Designing a minibinder against a frog lectin-like protein

The chemical problem at this site is how to cover an oily helical surface while accommodating the charges along its rim. The target is the 32 kDa beta-galactoside-binding lectin-like isoform X1 of Dendropsophus ebraccatus, possibly just one domain of it, and the binder has 72 residues. Both the structures and the changes in binding come from computer prediction, with nothing measured in the lab.

Target sequence: MMAVVLLCALESMDLEFSRVSSMWKVFHEFAHLCEEEAKSIYIPNMPYRAVFKANFGKDETLTLMGNVPSGASEFTVNCINNKTKYIHLHVKPCFHIGKVIRNYKTEDWAPYHDDNTPKFVFESGKAFTMEIKNEGDAYGVYCSGEKLFSFKQHLPFNQIDVIEVSGDVTLTMIKF

Starting binder: QDEQTVEKSEDFDPEYGRRKRVRLTYRAPDVDVDLIYDSVTDTVTLTLTKVDDGETVTLTMPLEVFKAMLRQ

In silico complex, binder last:
Amino acid sequence: MMAVVLLCALESMDLEFSRVSSMWKVFHEFAHLCEEEAKSIYIPNMPYRAVFKANFGKDETLTLMGNVPSGASEFTVNCINNKTKYIHLHVKPCFHIGKVIRNYKTEDWAPYHDDNTPKFVFESGKAFTMEIKNEGDAYGVYCSGEKLFSFKQHLPFNQIDVIEVSGDVTLTMIKF
Amino acid sequence: QDEQTVEKSEDFDPEYGRRKRVRLTYRAPDVDVDLIYDSVTDTVTLTLTKVDDGETVTLTMPLEVFKAMLRQ
Repeated sequence: MMAVVLLCALESMDLEFSRVSSMWKVFHEFAHLCEEEAKSIYIPNMPYRAVFKANFGKDETLTLMGNVPSGASEFTVNCINNKTKYIHLHVKPCFHIGKVIRNYKTEDWAPYHDDNTPKFVFESGKAFTMEIKNEGDAYGVYCSGEKLFSFKQHLPFNQIDVIEVSGDVTLTMIKF
Repeated sequence: QDEQTVEKSEDFDPEYGRRKRVRLTYRAPDVDVDLIYDSVTDTVTLTLTKVDDGETVTLTMPLEVFKAMLRQ
């Protein structure tokens, strides 16, 4: 149907065959350009970095949507101060052990103690929505509306200016 | 002579995330073609303008439909 509308328009414009042929080559080139761009949105290169234009204030939420590929081992979401390189919040779903590692880093990683994780809700081969909310004294981390854990704030939240995502994940959206 | 330009842009939409756009313009003595792709809508907008009288046709379609139209 759309092809008929286009052909009728071209015919009404009384264009020579050589012109129509040239236009058709342009259409094919454009289709290839669009396909390349559409692929890069769906499968972005990792690691992915995004810069906040404003600080990560109390009651604000960072939202990530993405897909976990089949056979995923792990992926990482880091909330970073780009000047100090300190990681204020490190969230790492580890599929091979069924745990979500969480920590912070200054010069070195803080001592990690394995707190109870009520449930590992990330699934290989499935889409997810992760939300990280600044709840004042802690970060609340949620997956598909279900709270996974609270992580006490050890470093000033107003110094977070970079989000870095890496590992076995394909992002479709990041909002803050 | 025929003249063709391609412009690509990317921004970060607060609601839809990463947005990419591709624009191709093709100018010939008898016709102008403007092609625009928007990743948010996943659509192609094709505008044809006859140079001598300004007669214009605009078609908007999903990228998948645009690609299918070109397959023969």

The binder's five strands and helix initially cover target Met23, Val26, Phe27, Phe30 and Leu33, with salt bridges to target Arg19 and Glu37. Each variant mutates the running best, which begins as this design.

With Lys8Phe/Glu55Arg, the modelled interface is essentially unchanged. In the binder's first strand, Phe8 gives up the lysine's salt bridge to target Glu37 and only grazes that residue and Leu33. In the fifth strand, Arg55 gains a hydrogen bond to the backbone of target Ser12. Loss and gain may cancel, and neither mutation is kept.

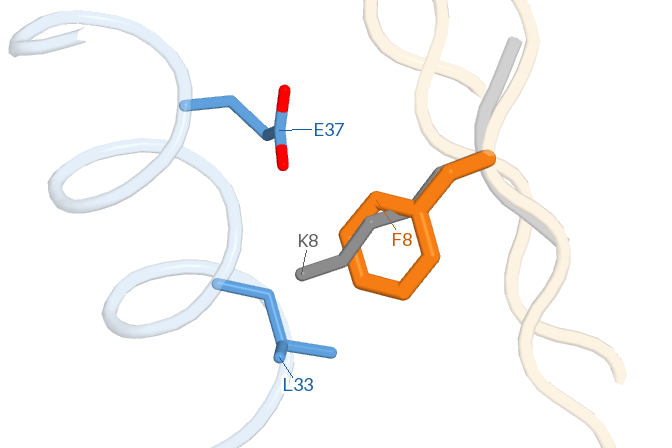
Lys8Phe beside target Leu33 and Glu37, with the old side chain gray, the new one orange and target residues blue. These views use one predicted model apiece and draw its polar contacts as dashes; the text follows the consensus of the predictions, so the two can differ.

Met69Gln makes a comparable predicted binder. The methionine, in the binder's helix, rests on target Ala3 and Leu6, whereas glutamine hydrogen-bonds to the backbone of Ala3, Val5 and Leu6. These bonds bring no net gain, so the starting design stays.

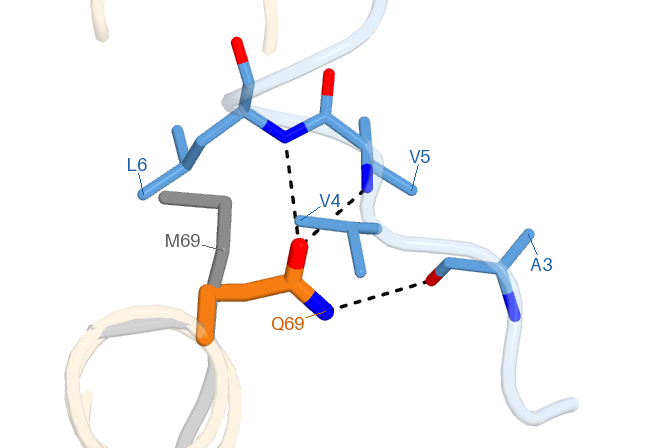
Met69Gln with target Ala3, Val4, Val5 and Leu6.

Gly17Met/Tyr37Met also leaves the modelled interface level and is set aside. Met17, in the binder's second strand, reaches target Thr172. Met37, in the third, covers target Phe30 and Cys34 as tyrosine does, suggesting that a flexible nonpolar chain can stand in for the ring.

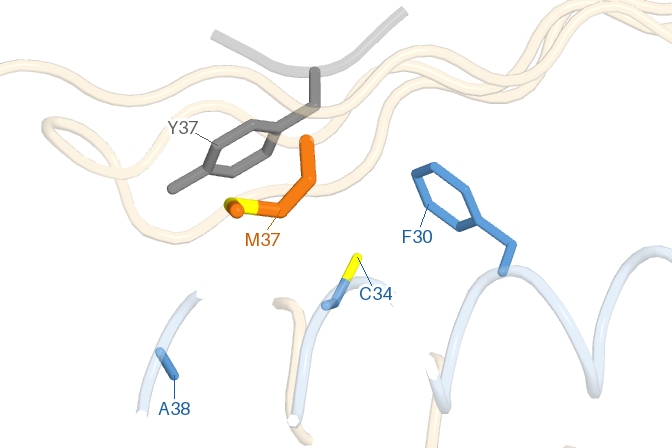
Tyr37Met with target Phe30, Cys34 and Ala38.

Thr60Leu/Phe66Tyr is a better predicted binder and becomes the running best. In the fifth strand, Thr60 only brushes target Met2, but Leu60 lies against target Ala50 and Ile174 and forms a backbone hydrogen bond with the latter, as paired strands do. In the binder's helix, Tyr66 keeps the ring's contacts with target Phe27, Phe30 and Ala31 and adds a hydrogen bond to the Phe27 backbone. Either change could be responsible.

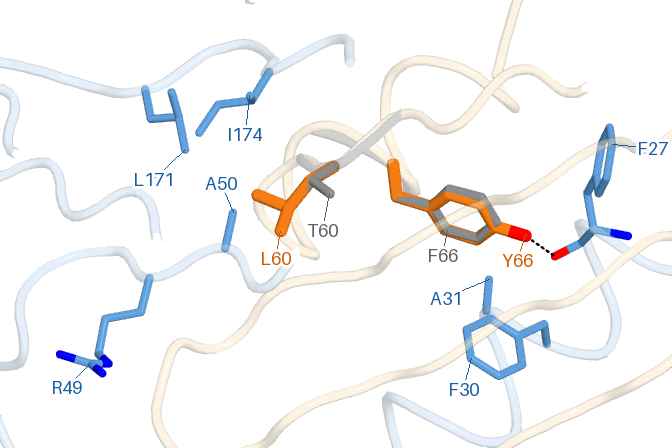
Phe66Tyr and Thr60Leu with target residues including Phe27, Phe30, Ala31, Ala50 and Ile174.

With Ile36Asn/Val40Met the modelled interface improves again, and both are carried forward. Binder position 36, in the third strand, hardly meets target Phe30 in either form. In the following loop, the longer Met40 settles against target Met46, which valine scarcely reaches. That nonpolar contact is a plausible cause, though the mutations are not separated.

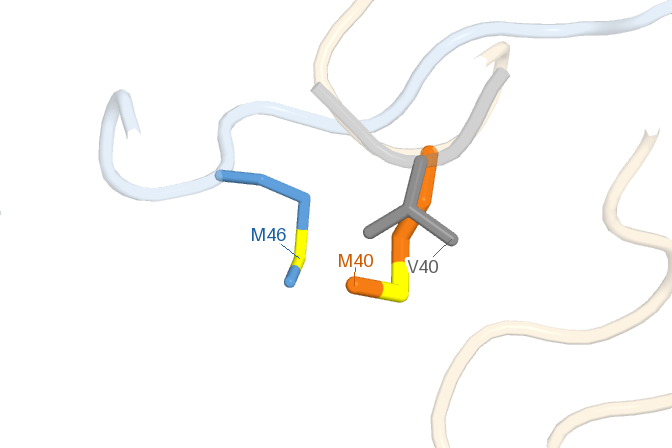
Val40Met with target Met46.

Leu59Gly/Met69Ser gives a much poorer predicted binder. Leu59, in the binder's fifth strand, touches target Val5, Leu6, Met173 and Lys175, while glycine holds none of them. Ser69 still meets target Ala3 and Leu6, but the binder shifts and loses contact with target Met46. Removing a side chain that spans two target segments, and loosening its strand, seems the likelier problem. The pair is dropped.

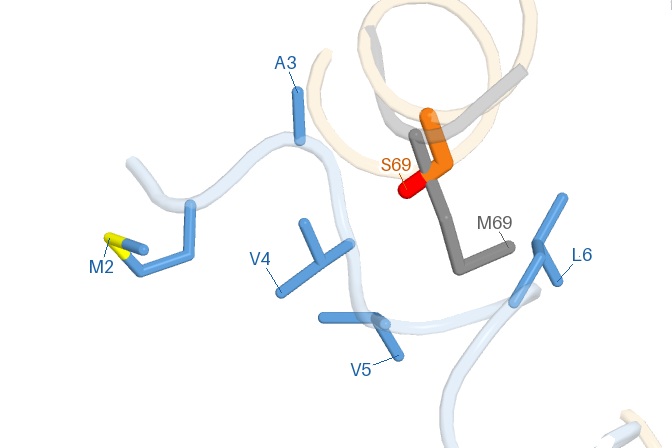
Met69Ser with target residues Met2 through Leu6.

Under Met40Val/Leu60Thr, which undoes one mutation from each accepted pair, the modelled interface deteriorates. Neither restored residue has a lasting target contact, and the backbone bonds from binder positions 58 and 60 to target Phe176 and Ile174 disappear. Tyr66 and Asn36 evidently do not account for the whole gain, so Met40 and Leu60 stay.

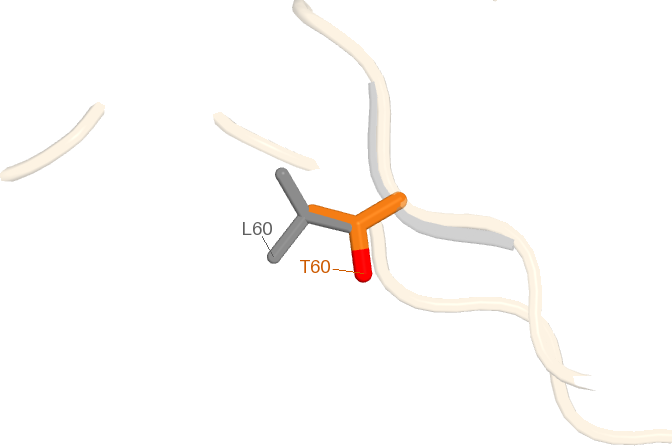
Leu60Thr, with no target residue close enough to be drawn.

Met69Gln, tried on the current background, is a better predicted binder and is adopted. Glutamine retains the methionine's contacts with target Ala3 and Leu6 and hydrogen-bonds to the backbone of Met2 and Leu6. An amide suits the start of a helix, where backbone groups lack partners. Since the same mutation is neutral in the starting design, its value probably depends on how the intervening changes seat the binder.

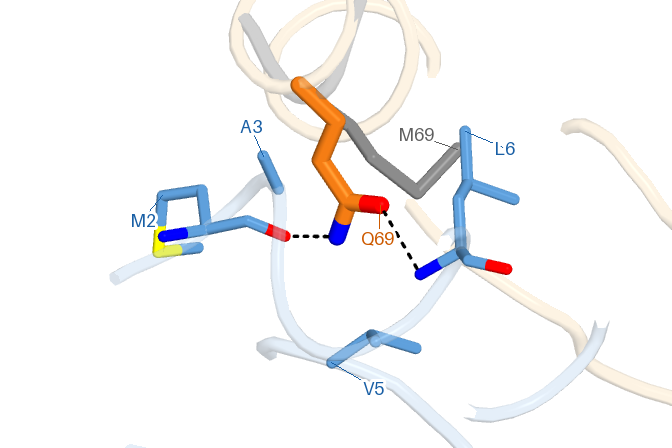
Met69Gln with target Met2, Ala3, Val5 and Leu6.

Lys67Phe yields a poorer predicted binder and is rejected. Lys67, in the binder's helix, forms a salt bridge with target Glu35. Phenylalanine touches Glu35 and Ala31, but that extra contact apparently cannot make up for leaving the carboxylate without its partner.

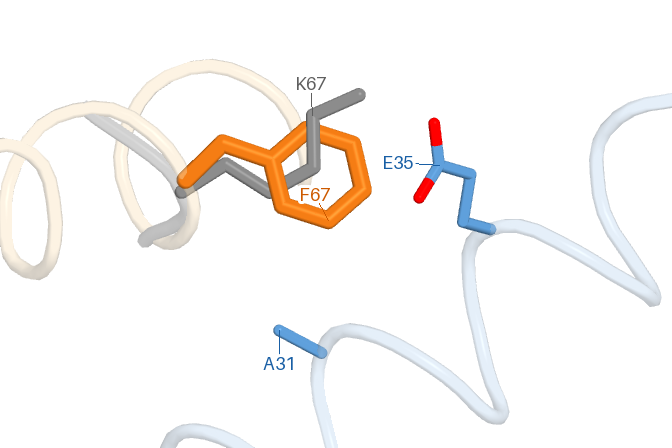
Lys67Phe with target Ala31 and Glu35.

After Lys50Met the modelled interface is about the same. In the binder's fourth strand, methionine keeps the lysine's contact with target Met13 and adds Leu15, while binder Leu48 loses target Ala9 and Leu10. The charge looks dispensable, but with no gain Lys50 remains.

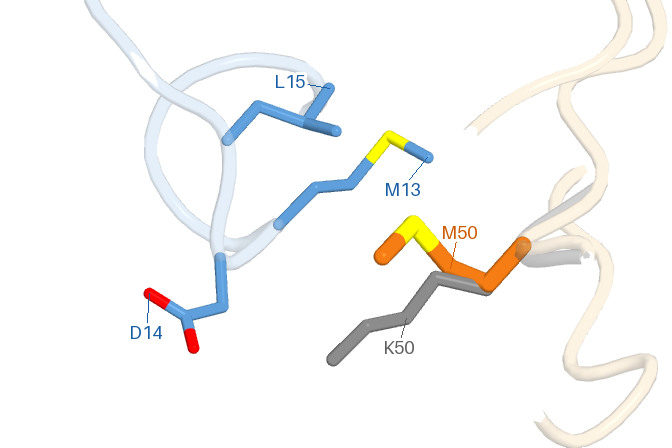
Lys50Met with target Met13, Asp14 and Leu15.

With Glu55Trp/Lys67Phe the modelled interface deteriorates sharply, and both are discarded. Trp55 lies on target Ser12 and Met13, where the glutamate makes little contact, and Phe67 again forfeits the bridge to target Glu35. Binder Tyr16 also leaves target Pro44 and Met46. The drop exceeds that of Lys67Phe alone, suggesting that the bulky indole adds a cost.

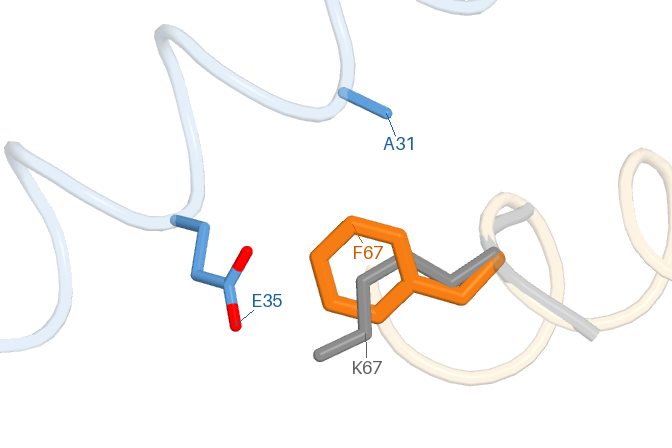
Lys67Phe with target Ala31 and Glu35.

Tyr26Phe/Asn36Pro is a poorer predicted binder and is not kept. Phe26, in the binder's second strand, still covers target Met23 and Val26 but lacks the hydroxyl that bonds to Arg19. Pro36 remains marginal to target Phe30, yet it removes a backbone NH within a strand. The lost bond, a distorted sheet or both could be to blame.

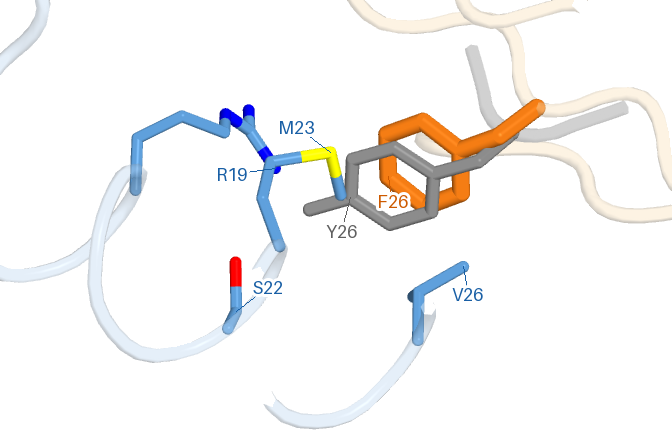
Tyr26Phe with target Arg19, Ser22, Met23 and Val26.

Gln4Val/Glu55Trp makes a far poorer predicted binder, leaving the running best in place. Val4, in the binder's first strand, loses the glutamine's hydrogen bond to target Glu29. Trp55 rests on target Met13, while binder Leu48 loses target Ala9 and Leu10. Both tryptophan variants fare badly, which casts suspicion on it without isolating it.

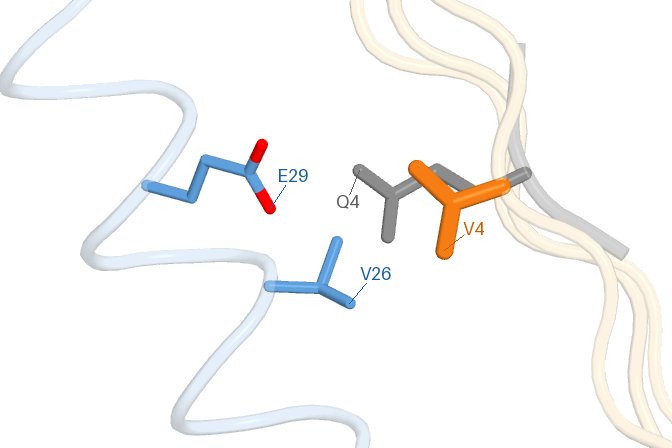
Gln4Val with target Val26 and Glu29.

With Leu60Glu alone, the modelled interface deteriorates greatly, so leucine is retained. Glutamate loses the contacts with target Ala50 and Ile174, including the backbone bond, and binder Tyr16 and Met40 release target Met46. Threonine does not engage this patch either, so a sizeable nonpolar side chain appears to be what holds the strands together.

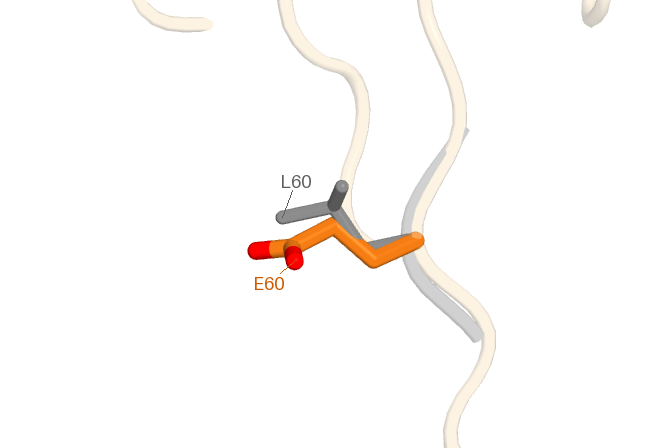
Leu60Glu, with no target residue near enough to be drawn.

Lys8Glu/Leu35Ile is a much poorer predicted binder and is dropped. Glu8 replaces the salt bridge to target Glu37 with a like charge. Ile35, in the binder's third strand, still touches target Phe27 and Phe30. Because the earlier Phe8 variant tolerates losing this bridge, repulsion is a likelier explanation than the missing bond, although isoleucine's branching could also disturb the fit.

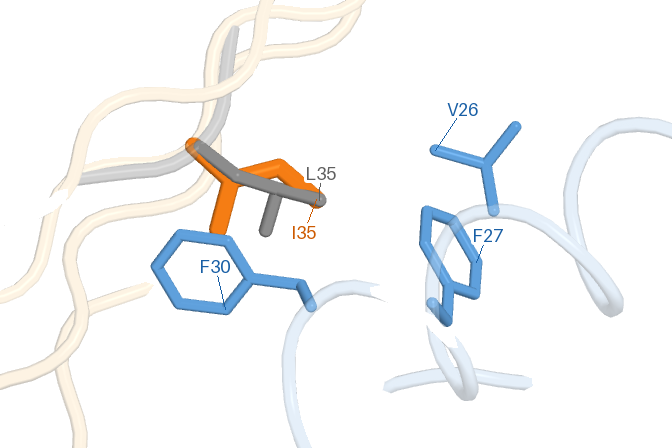
Leu35Ile with target Val26, Phe27 and Phe30.

For Tyr26Phe/Pro29Glu the modelled interface deteriorates severely, and the pair is rejected. No reliable binding pose emerges, so new contacts cannot be interpreted. Phe26 cannot supply the hydrogen bond to target Arg19, and replacing Pro29, which only skims that arginine, may loosen the binder's loop.

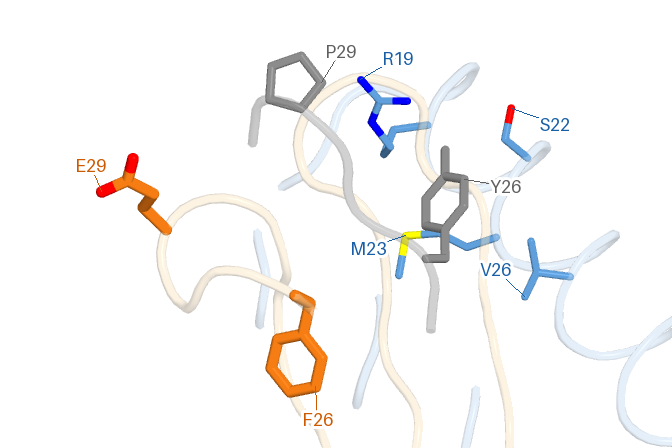
Tyr26Phe/Pro29Glu laid onto the earlier pose, with target Arg19, Ser22, Met23 and Val26.

Gln4Val/Arg18Pro is a better predicted binder and becomes the running best. Val4 again gives up the bond to target Glu29, and Pro18, in the binder's second strand, touches target Ile41 just as arginine does. These contacts do not explain the gain. The result does show that Val4 can be accommodated, which strengthens the case against Trp55.

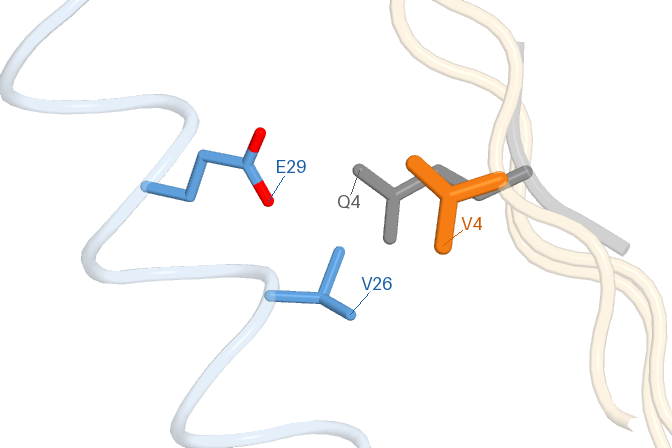
Gln4Val beside target Val26 and Glu29.

This last variant is the best overall, carrying Gln4Val/Arg18Pro/Ile36Asn/Val40Met/Thr60Leu/Phe66Tyr/Met69Gln. It is a far better predicted binder than the starting design, and its interface is modelled with confidence.

Final binder: QDEVTVEKSEDFDPEYGPRKRVRLTYRAPDVDVDLNYDSMTDTVTLTLTKVDDGETVTLLMPLEVYKAQLRQ

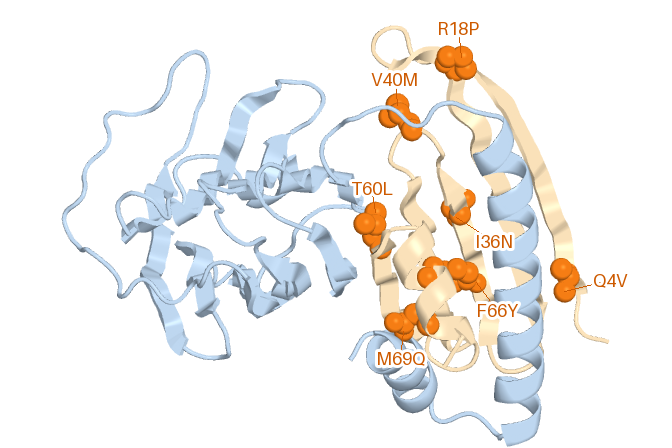
The final complex, with the target pale blue, the binder pale orange and side chains that differ from the start as orange spheres.

For this target, the predictions favor broad nonpolar cover of the helical face around Met23, Phe27 and Phe30, supplied by binder Val22, Leu24, Val33, Leu35, Tyr37, Tyr66 and Leu70, though most of these are not tested individually. They also favor extending onto the target's terminal strand. Binder position 60 needs a hydrophobic side chain such as leucine against target Ala50 and Ile174, with Leu59 beside it. A long nonpolar residue at binder position 40 probably helps by reaching target Met46.

At the rim, the predictions favor matched polar groups: binder Gln69 against the target's N-terminal backbone once the other contacts are in place, and binder Lys67 against target Glu35. With less certainty, they favor keeping the hydroxyl of binder Tyr26 for target Arg19. The clearest things to avoid in the binder are an acid at 60 and phenylalanine in place of Lys67. Glycine at 59, tryptophan at 55 and an acid at 8 also look unfavorable, though each appears only alongside another mutation.